# Redesigning an antibody Fv against a Bacteroidales RNA-binding protein

The target was an RNA-binding protein from Bacteroidales, or possibly one domain of it.

Target sequence: MELHIIDRIAIPSILPAENSFMDYNLKRSIIKKVGINKEDVEKYNIKEDAENKRTTWDINADRENPHVVDFTEQELAYLKSACEKLSDTPAPDYLWDTVEKIYAAAQATA

Starting Fv, numbered sequentially along each chain: VH: EVQLVQSGAEVKKPGESLKISCKGSGYDATFSWIGWVRQMPGKGLEWMGIINQFFRTIRYSPSFQGQVTISADKSITTAYLQWSSLKASDTAMYYCARQFLNLYVDYWGQGTLVTVSS VL: DIVMTQTPLSSPVTLGQPASISCRSSQSLVDDDGYNYLSWLQQRPGQPPRLLIYDATKRASGVPDRFSGSGAGTDFTLKISRVEAEDVGVYYCMQDLQLPYTFGGGTKVEIK

Structure prediction before any mutation:
Amino acid sequence: MELHIIDRIAIPSILPAENSFMDYNLKRSIIKKVGINKEDVEKYNIKEDAENKRTTWDINADRENPHVVDFTEQELAYLKSACEKLSDTPAPDYLWDTVEKIYAAAQATA
Amino acid sequence: EVQLVQSGAEVKKPGESLKISCKGSGYDATFSWIGWVRQMPGKGLEWMGIINQFFRTIRYSPSFQGQVTISADKSITTAYLQWSSLKASDTAMYYCARQFLNLYVDYWGQGTLVTVSS
Amino acid sequence: DIVMTQTPLSSPVTLGQPASISCRSSQSLVDDDGYNYLSWLQQRPGQPPRLLIYDATKRASGVPDRFSGSGAGTDFTLKISRVEAEDVGVYYCMQDLQLPYTFGGGTKVEIK
Repeated sequence: MELHIIDRIAIPSILPAENSFMDYNLKRSIIKKVGINKEDVEKYNIKEDAENKRTTWDINADRENPHVVDFTEQELAYLKSACEKLSDTPAPDYLWDTVEKIYAAAQATA
Repeated sequence: EVQLVQSGAEVKKPGESLKISCKGSGYDATFSWIGWVRQMPGKGLEWMGIINQFFRTIRYSPSFQGQVTISADKSITTAYLQWSSLKASDTAMYYCARQFLNLYVDYWGQGTLVTVSS
Repeated sequence: DIVMTQTPLSSPVTLGQPASISCRSSQSLVDDDGYNYLSWLQQRPGQPPRLLIYDATKRASGVPDRFSGSGAGTDFTLKISRVEAEDVGVYYCMQDLQLPYTFGGGTKVEIK
């Protein structure tokens, strides 16, 4: 599953706050797999632009070097469940792009 | 520059509701979380919970789950901390703090003093 | 929850002399990426906390070089090489490895 910077921000943000112990372990594993870490700051030149009140990164590096993650079937099921809980929540179009990626990956393993 | 400006001090009675605010500027709310921290008089710091201002995803510390409500309004880059029924033990200084991505907590608001007394 | 234990509780120091503050975590603060998720905060009297050190050793912007952080895993130290009058306050360590984030109990630095 190929993830861009936007996907990597969106996925941790949609996961449930309350989990069973087993779901908590899946959550931690997913966050570790997708989260933007301190090495990524240099890799993608992630910066804050205070004048324009935005975060910027190297769009070409993001497009050409996506973060490739292999989720387990259990992780994909957990992700899919988290996405289903969002169905009535208004959100930016790029969140739904991430959601569609998750659904496609979950269907491919079913 | 990143700034967090909190609402002014509050003097309340037990049982009253309260909503305090933390207005952020100088950053993109999509890439930031706002945490709330309590400091009781003469005591240390306690993490209460955190919200992504854009997605409004919330993570409460267990001891504060069900005791307060954290919310946000992304259109004005503002996070809120709210009590439905204040107790005298809620008397404290409340800080908001910004987390950039999942990397570090770097900016703090000036604090909001909440006094609850009968 | 990760328990953060901070010593000493109070550090009276002669002006211009060094101060050293220890922080110990109940579990390793190193993630698989090799970084230590430990910050040091300064709270001057009547002021909000201020970030001094992040990633155990890195000074935040505008922090004087007399402040230094060291340590890894579970044991961390903040040093002030020469204490100045403006350094009076309470210092906290904070872990940001996992929620809920937790703080040490604080160390009051004061001029004796």

All structures and binding outcomes here were predicted computationally, and none was measured in an experiment.

## Heavy-chain F54Y/L101I

Heavy-chain F54Y/L101I was predicted to leave binding about the same. The starting Fv had no reliable placement on the target, so there were no old contacts to compare. Heavy-chain Y54 in CDR-H2 now lay against target P92, and heavy-chain I101 in CDR-H3 against target I36, but the starting Fv remained the current lead.

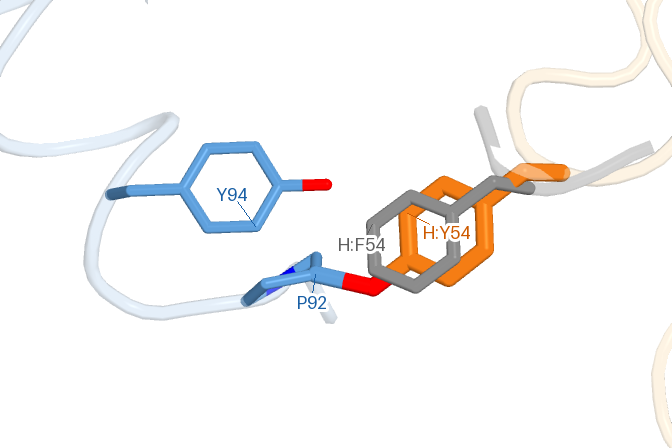
Heavy-chain F54Y with target P92 and Y94, showing the old side chain in gray, the new in orange and target residues in blue. Each close-up shows one of several predicted models, with close polar atoms joined by dashes; only those that persist from model to model count as bonds in the text.

## Heavy-chain W33Y/F54L

Predicted binding hardly changed with heavy-chain W33Y/F54L. Both side chains shrank: heavy-chain Y33 in CDR-H1 found no consistent partner, and heavy-chain L54 only grazed target Y94. Neither replacement was kept.

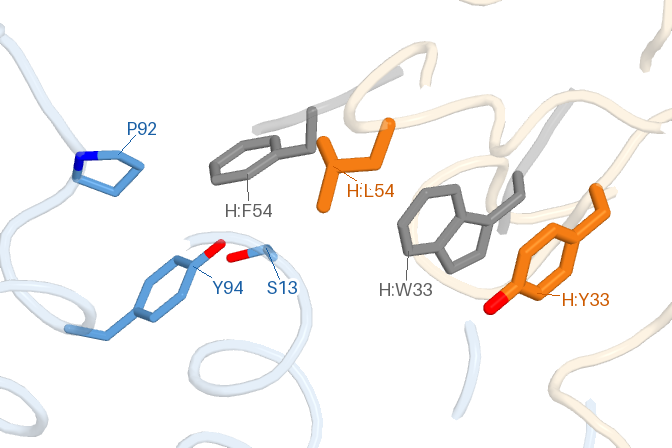
Heavy-chain W33Y/F54L with target S13, P92 and Y94.

## Heavy-chain L103R and light-chain D32T

Heavy-chain L103R with light-chain D32T was predicted to impair binding. The pair added a positive charge to CDR-H3 and removed a negative one from CDR-L1. Neither this discarded design nor the starting Fv docked convincingly, so contacts could not explain the loss.

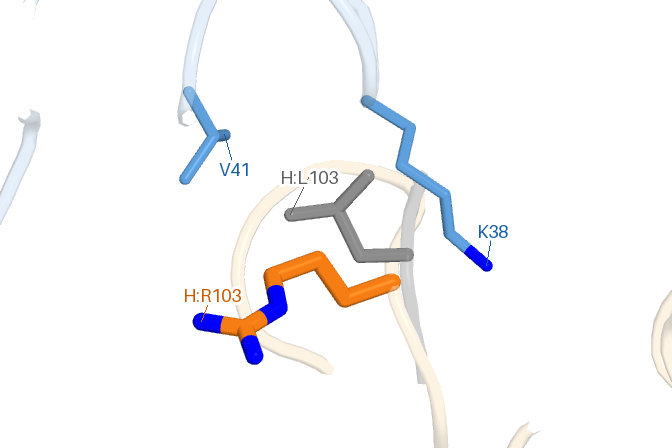
Heavy-chain L103R with target K38 and V41, the old binder superposed on the new pose.

## Heavy-chain T30R/F54Y/L103V

Heavy-chain T30R/F54Y/L103V was predicted to improve binding and became the current lead. The Fv now took a defined pose. Heavy-chain V103 rested against K38 on a target helix and hydrogen-bonded to it through its own backbone. Heavy-chain Y54 hydrogen-bonded to target Y94, while heavy-chain R30 in CDR-H1 brushed target I6, I9 and Y94. The shorter valine may have let the CDR-H3 backbone approach the helix, though no single replacement could be credited.

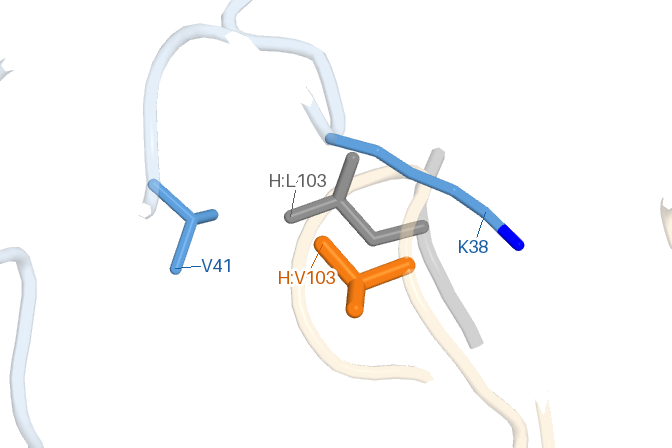
Heavy-chain L103V with target K38 and V41, the old binder superposed on the new pose.

## Heavy-chain F31L

On its own, heavy-chain F31L was predicted to impair binding severely, and it was dropped. The CDR-H1 phenylalanine had sat against target I9, T55 and W57, where a helix, a strand and a loop met. With leucine, the Fv lost its defined pose. Hydrophobicity alone was apparently insufficient for a patch that suited a broad, flat ring.

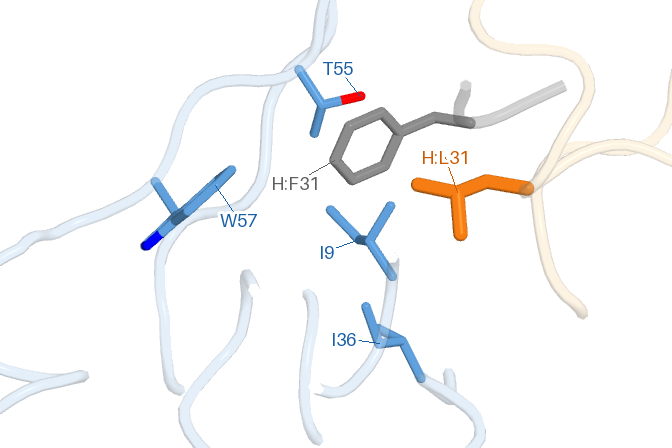
Heavy-chain F31L with target I9, I36, T55 and W57.

## Heavy-chain F55M/V103Y

The design with heavy-chain F55M/V103Y was predicted to impair binding and was set aside. In CDR-H2, methionine touched target P12 where phenylalanine had touched S13. Heavy-chain Y103 still met target K38 but lacked valine's backbone hydrogen bond. The bulky ring may have displaced the backbone, although the two effects were not separated.

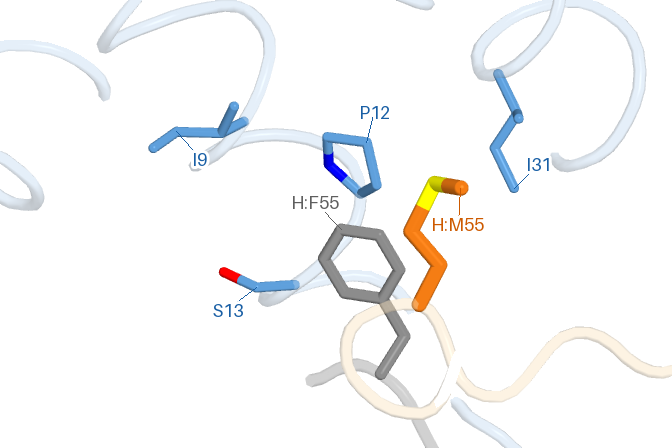
Heavy-chain F55M with target I9, P12, S13 and I31.

## Heavy-chain G26A

Heavy-chain G26A made little difference to predicted binding. The CDR-H1 glycine had skimmed target A50 and K53, and alanine settled more fully against A50. One extra methyl group apparently bought little, and glycine stayed.

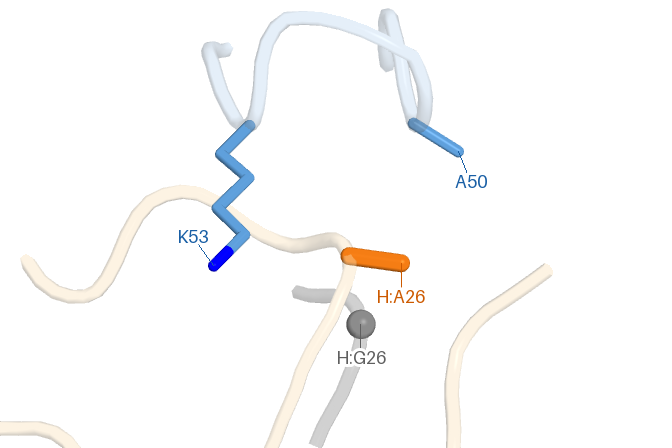
Heavy-chain G26A with target A50 and K53.

## Heavy-chain G26R/F100I

Together, heavy-chain G26R/F100I were predicted to impair binding greatly and were rejected. No reliable pose survived. Heavy-chain F100 in CDR-H3 had lain against target E48, a surface isoleucine might cover poorly. Alternatively, arginine may have brought unwelcome bulk and positive charge to where glycine had approached target K53.

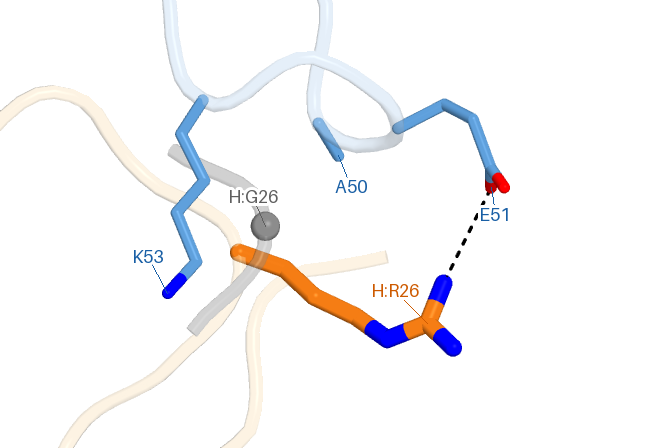
Heavy-chain G26R with target A50, E51 and K53.

## Heavy-chain F55I

The single replacement heavy-chain F55I was predicted to improve binding, and it entered the current lead. Its contact moved along the target helix from S13 to P12, whose nonpolar ring plausibly suited an aliphatic partner. The gain came even though heavy-chain R59 now sat near the like charge of target R28.

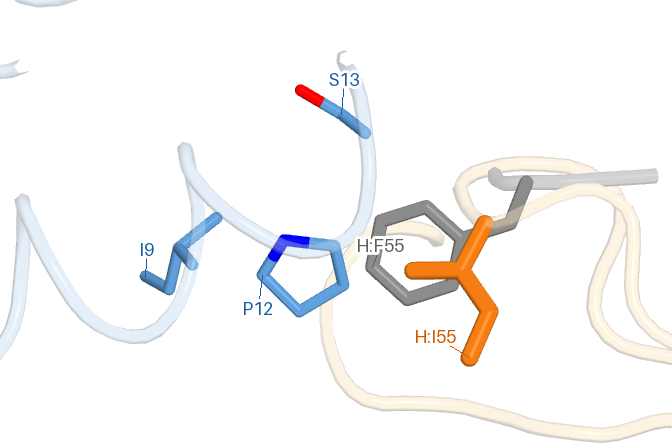
Heavy-chain F55I with target I9, P12 and S13.

## Heavy-chain Q53K/L101I

Heavy-chain Q53K/L101I was predicted to improve binding, and both replacements were carried forward. Heavy-chain position 53 in CDR-H2 had no consistent contact as either residue, and position 101 met target I36 as both.

The new contacts came from neighbors. Heavy-chain F100 reached target I46, while heavy-chain N102 gained a backbone-to-backbone hydrogen bond with target I36 and a hydrogen bond to N37. The β-branched isoleucine may have steadied CDR-H3 against this target loop, but a contribution from the lysine could not be excluded.

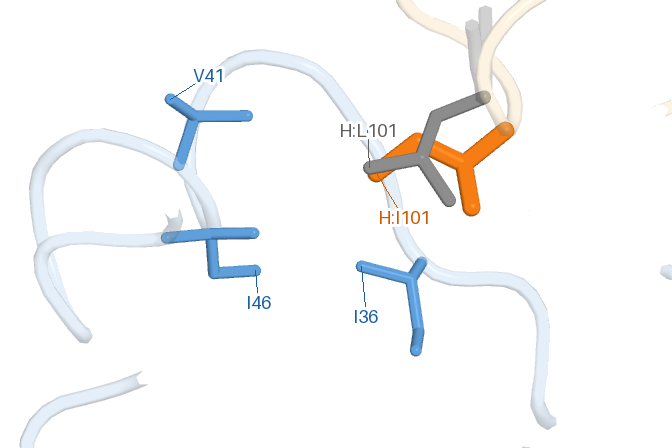
Heavy-chain L101I with target I36, V41 and I46.

## Heavy-chain F31Y and light-chain Y35F

Combining heavy-chain F31Y with light-chain Y35F was predicted to impair binding sharply, so the current lead stood. Heavy-chain Y31 kept target I9 and T55 but lost W57, suggesting that a hydroxyl fitted this largely nonpolar patch badly. Light-chain F35 in CDR-L1 retained the contacts with target K38 and E39.

Elsewhere, heavy-chain F100 left target I46 and T55, and heavy-chain N102 lost its backbone pairing with target I36. New hydrogen bonds from heavy-chain R56 to target S13 and K27 did not compensate, nor did a salt bridge between light-chain K58 and target E42. Either replacement could have been responsible.

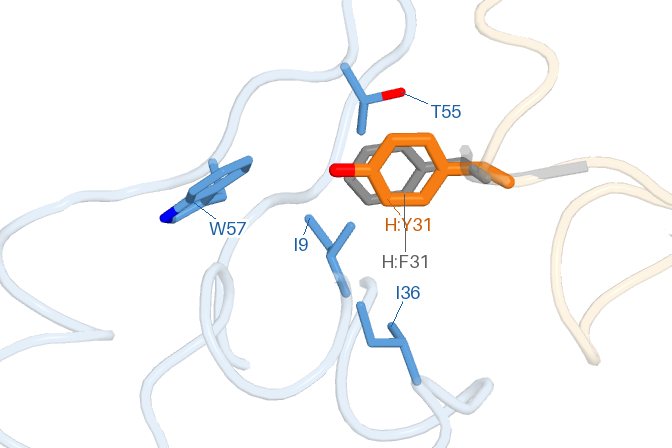
Heavy-chain F31Y with target I9, I36, T55 and W57.

## Heavy-chain D28R/Y54V/N102Y

Heavy-chain D28R/Y54V/N102Y was predicted to impair binding severely and went no further. The Fv could no longer be placed with confidence. Heavy-chain D28 in CDR-H1 had lain against target R54, so reversing its charge probably introduced repulsion. However, the design also replaced heavy-chain Y54, which had met target S13, and heavy-chain N102, which had hydrogen-bonded to target I36 and N37.

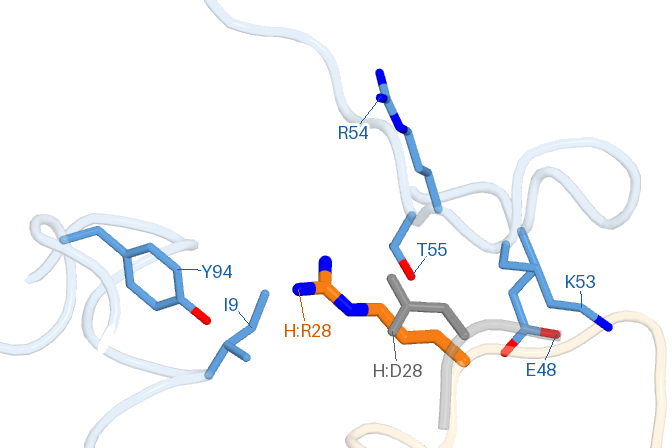
Heavy-chain D28R with target residues including K53, R54 and T55.

## Heavy-chain I101A/V103L

The pair heavy-chain I101A/V103L was predicted to impair binding greatly, and neither was retained. Alanine scarcely reached target I36, which isoleucine had contacted well. Leucine preserved valine's contacts with target K38 and V41 and added N37.

Between them, heavy-chain N102 lost its backbone pairing with target I36 and its hydrogen bond to N37. Heavy-chain F100 also left target I46, although heavy-chain D28 gained a hydrogen bond to the target T55 backbone. Either size change might have unseated CDR-H3.

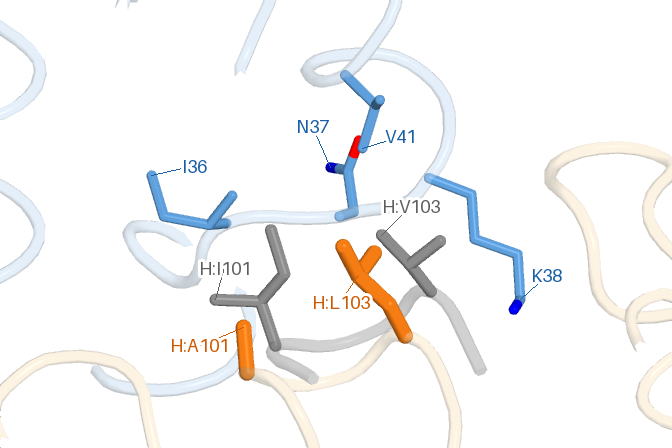
Heavy-chain I101A/V103L with target I36, N37, K38 and V41.

## Heavy-chain Y54N/I55M

Heavy-chain Y54N/I55M was predicted to improve binding and took over as the current lead. Where tyrosine had rested on target S13, asparagine formed a backbone-to-backbone hydrogen bond with it, perhaps because the smaller residue allowed a closer approach. Methionine kept target P12 and extended to I31, as a longer, flexible side chain could. Heavy-chain D28 also gained a hydrogen bond to the target T55 backbone.

Methionine had appeared in the unsuccessful heavy-chain F55M/V103Y design too, so either the tyrosine caused that loss or methionine's value depended on its surroundings.

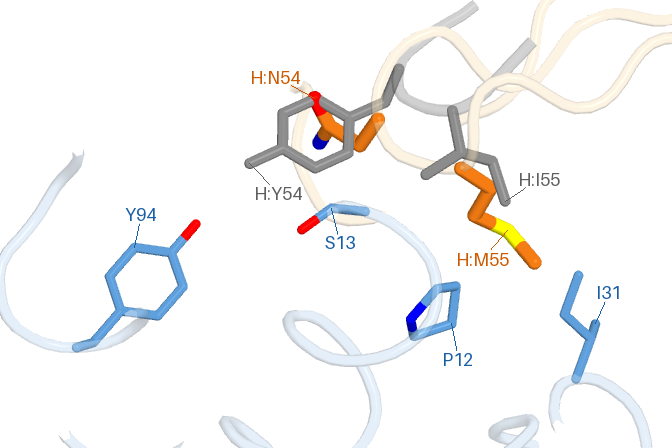
Heavy-chain Y54N/I55M with target P12, S13, I31 and Y94.

## Heavy-chain F31T/N102W and light-chain Y35T

Heavy-chain F31T/N102W with light-chain Y35T was predicted to impair binding heavily and was discarded. Heavy-chain T31 kept target I9 and hydrogen-bonded to T55, but gave up I5 and W57. Heavy-chain W102 touched target N37 without any of asparagine's hydrogen bonds. Light-chain T35 merely grazed target K38, whereas tyrosine had covered K38 and E39 and hydrogen-bonded to E42.

Gains elsewhere, including a hydrogen bond from heavy-chain R30 to target Y94, did not offset losses spread across all the altered loops.

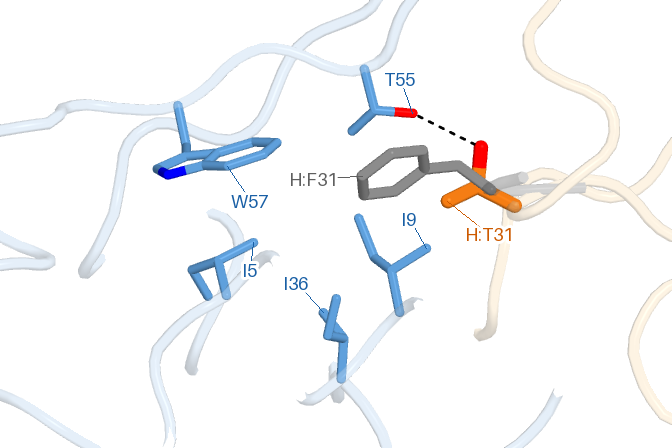
Heavy-chain F31T with target I5, I9, I36, T55 and W57.

## Heavy-chain I101L/V103L

Restoring the original leucines with heavy-chain I101L/V103L was predicted to impair binding severely, leaving the current lead in place. Heavy-chain L101 still met target I36. Heavy-chain L103 lay against target N37 and K38, losing valine's V41 contact and its backbone hydrogen bond to K38. Heavy-chain N102 lost its hydrogen bonds to target I36 and N37. Since hydrophobicity barely changed, side-chain shape on one or both sides of the asparagine probably mattered.

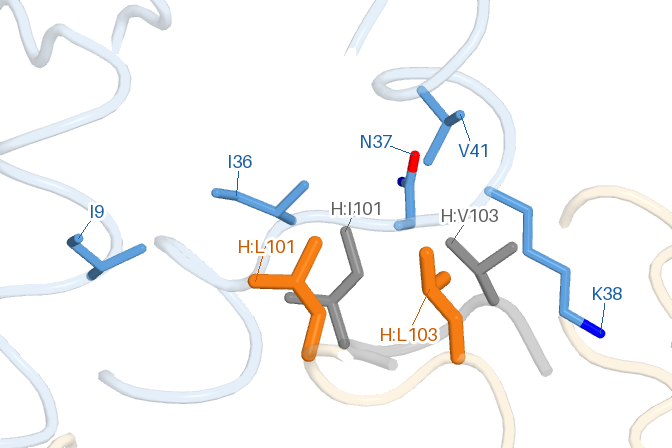
Heavy-chain I101L/V103L with target I9, I36, N37, K38 and V41.

## Heavy-chain D28I/R98H/F100I

Heavy-chain D28I/R98H/F100I was predicted to impair binding greatly and was not adopted. No credible pose remained. Heavy-chain D28 had engaged target R54 and T55. In CDR-H3, R98 had formed a salt bridge with target E48, and F100 had covered target I46, E48 and T55. A shorter, mostly neutral histidine would be unlikely to preserve that bridge, but any of the replacements could have contributed.

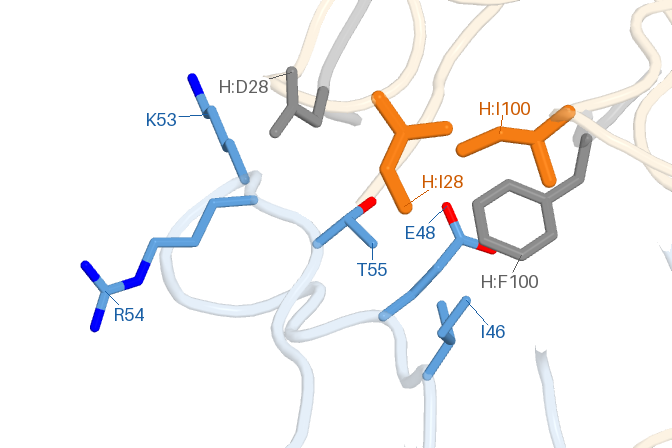
Heavy-chain D28I and F100I with target I46, E48, K53, R54 and T55, the variant superposed on the earlier design's pose.

## The best design and what the target favored

The best design carried heavy-chain T30R/Q53K/F54N/F55M/L101I/L103V and an unchanged light chain. Its predicted binding was far better than the starting Fv's, although its interface was modelled with only moderate confidence.

Final sequence: VH: EVQLVQSGAEVKKPGESLKISCKGSGYDARFSWIGWVRQMPGKGLEWMGIINKNMRTIRYSPSFQGQVTISADKSITTAYLQWSSLKASDTAMYYCARQFINVYVDYWGQGTLVTVSS VL: DIVMTQTPLSSPVTLGQPASISCRSSQSLVDDDGYNYLSWLQQRPGQPPRLLIYDATKRASGVPDRFSGSGAGTDFTLKISRVEAEDVGVYYCMQDLQLPYTFGGGTKVEIK

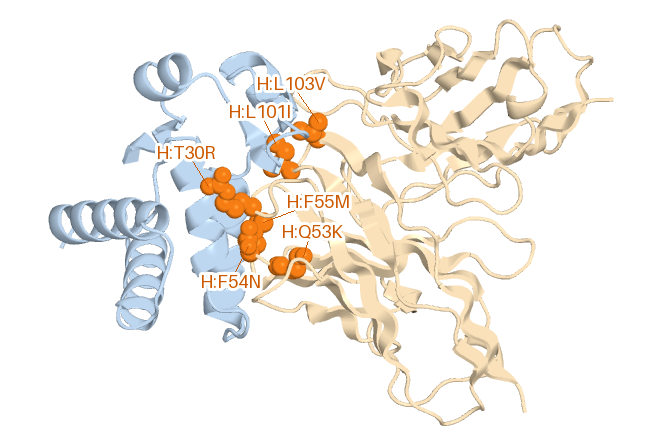
The whole final complex, with the target pale blue, the binder pale orange and side chains that differ from the start as orange spheres.

The predictions favored a CDR-H3 fitted closely to target I36 through V41, with heavy-chain N102 supplying hydrogen bonds between the β-branched I101 and V103. Beside them, aromatic heavy-chain F100 and positive R98 engaged target E48. In CDR-H1, they favored F31 on the patch formed by target I5, I9, T55 and W57, and acidic D28 beside target R54. In CDR-H2, they favored a small N54 against target S13 and an aliphatic residue at position 55 against target P12. Light-chain Y35 and Y37 lay against target K38, which also formed a salt bridge with light-chain D55.

The predictions argued against replacing heavy-chain F31, even with leucine. They also disfavored enlarging heavy-chain N102 or V103, removing the F100 ring, or losing the D28 or R98 charge, though those warnings rested on combined replacements.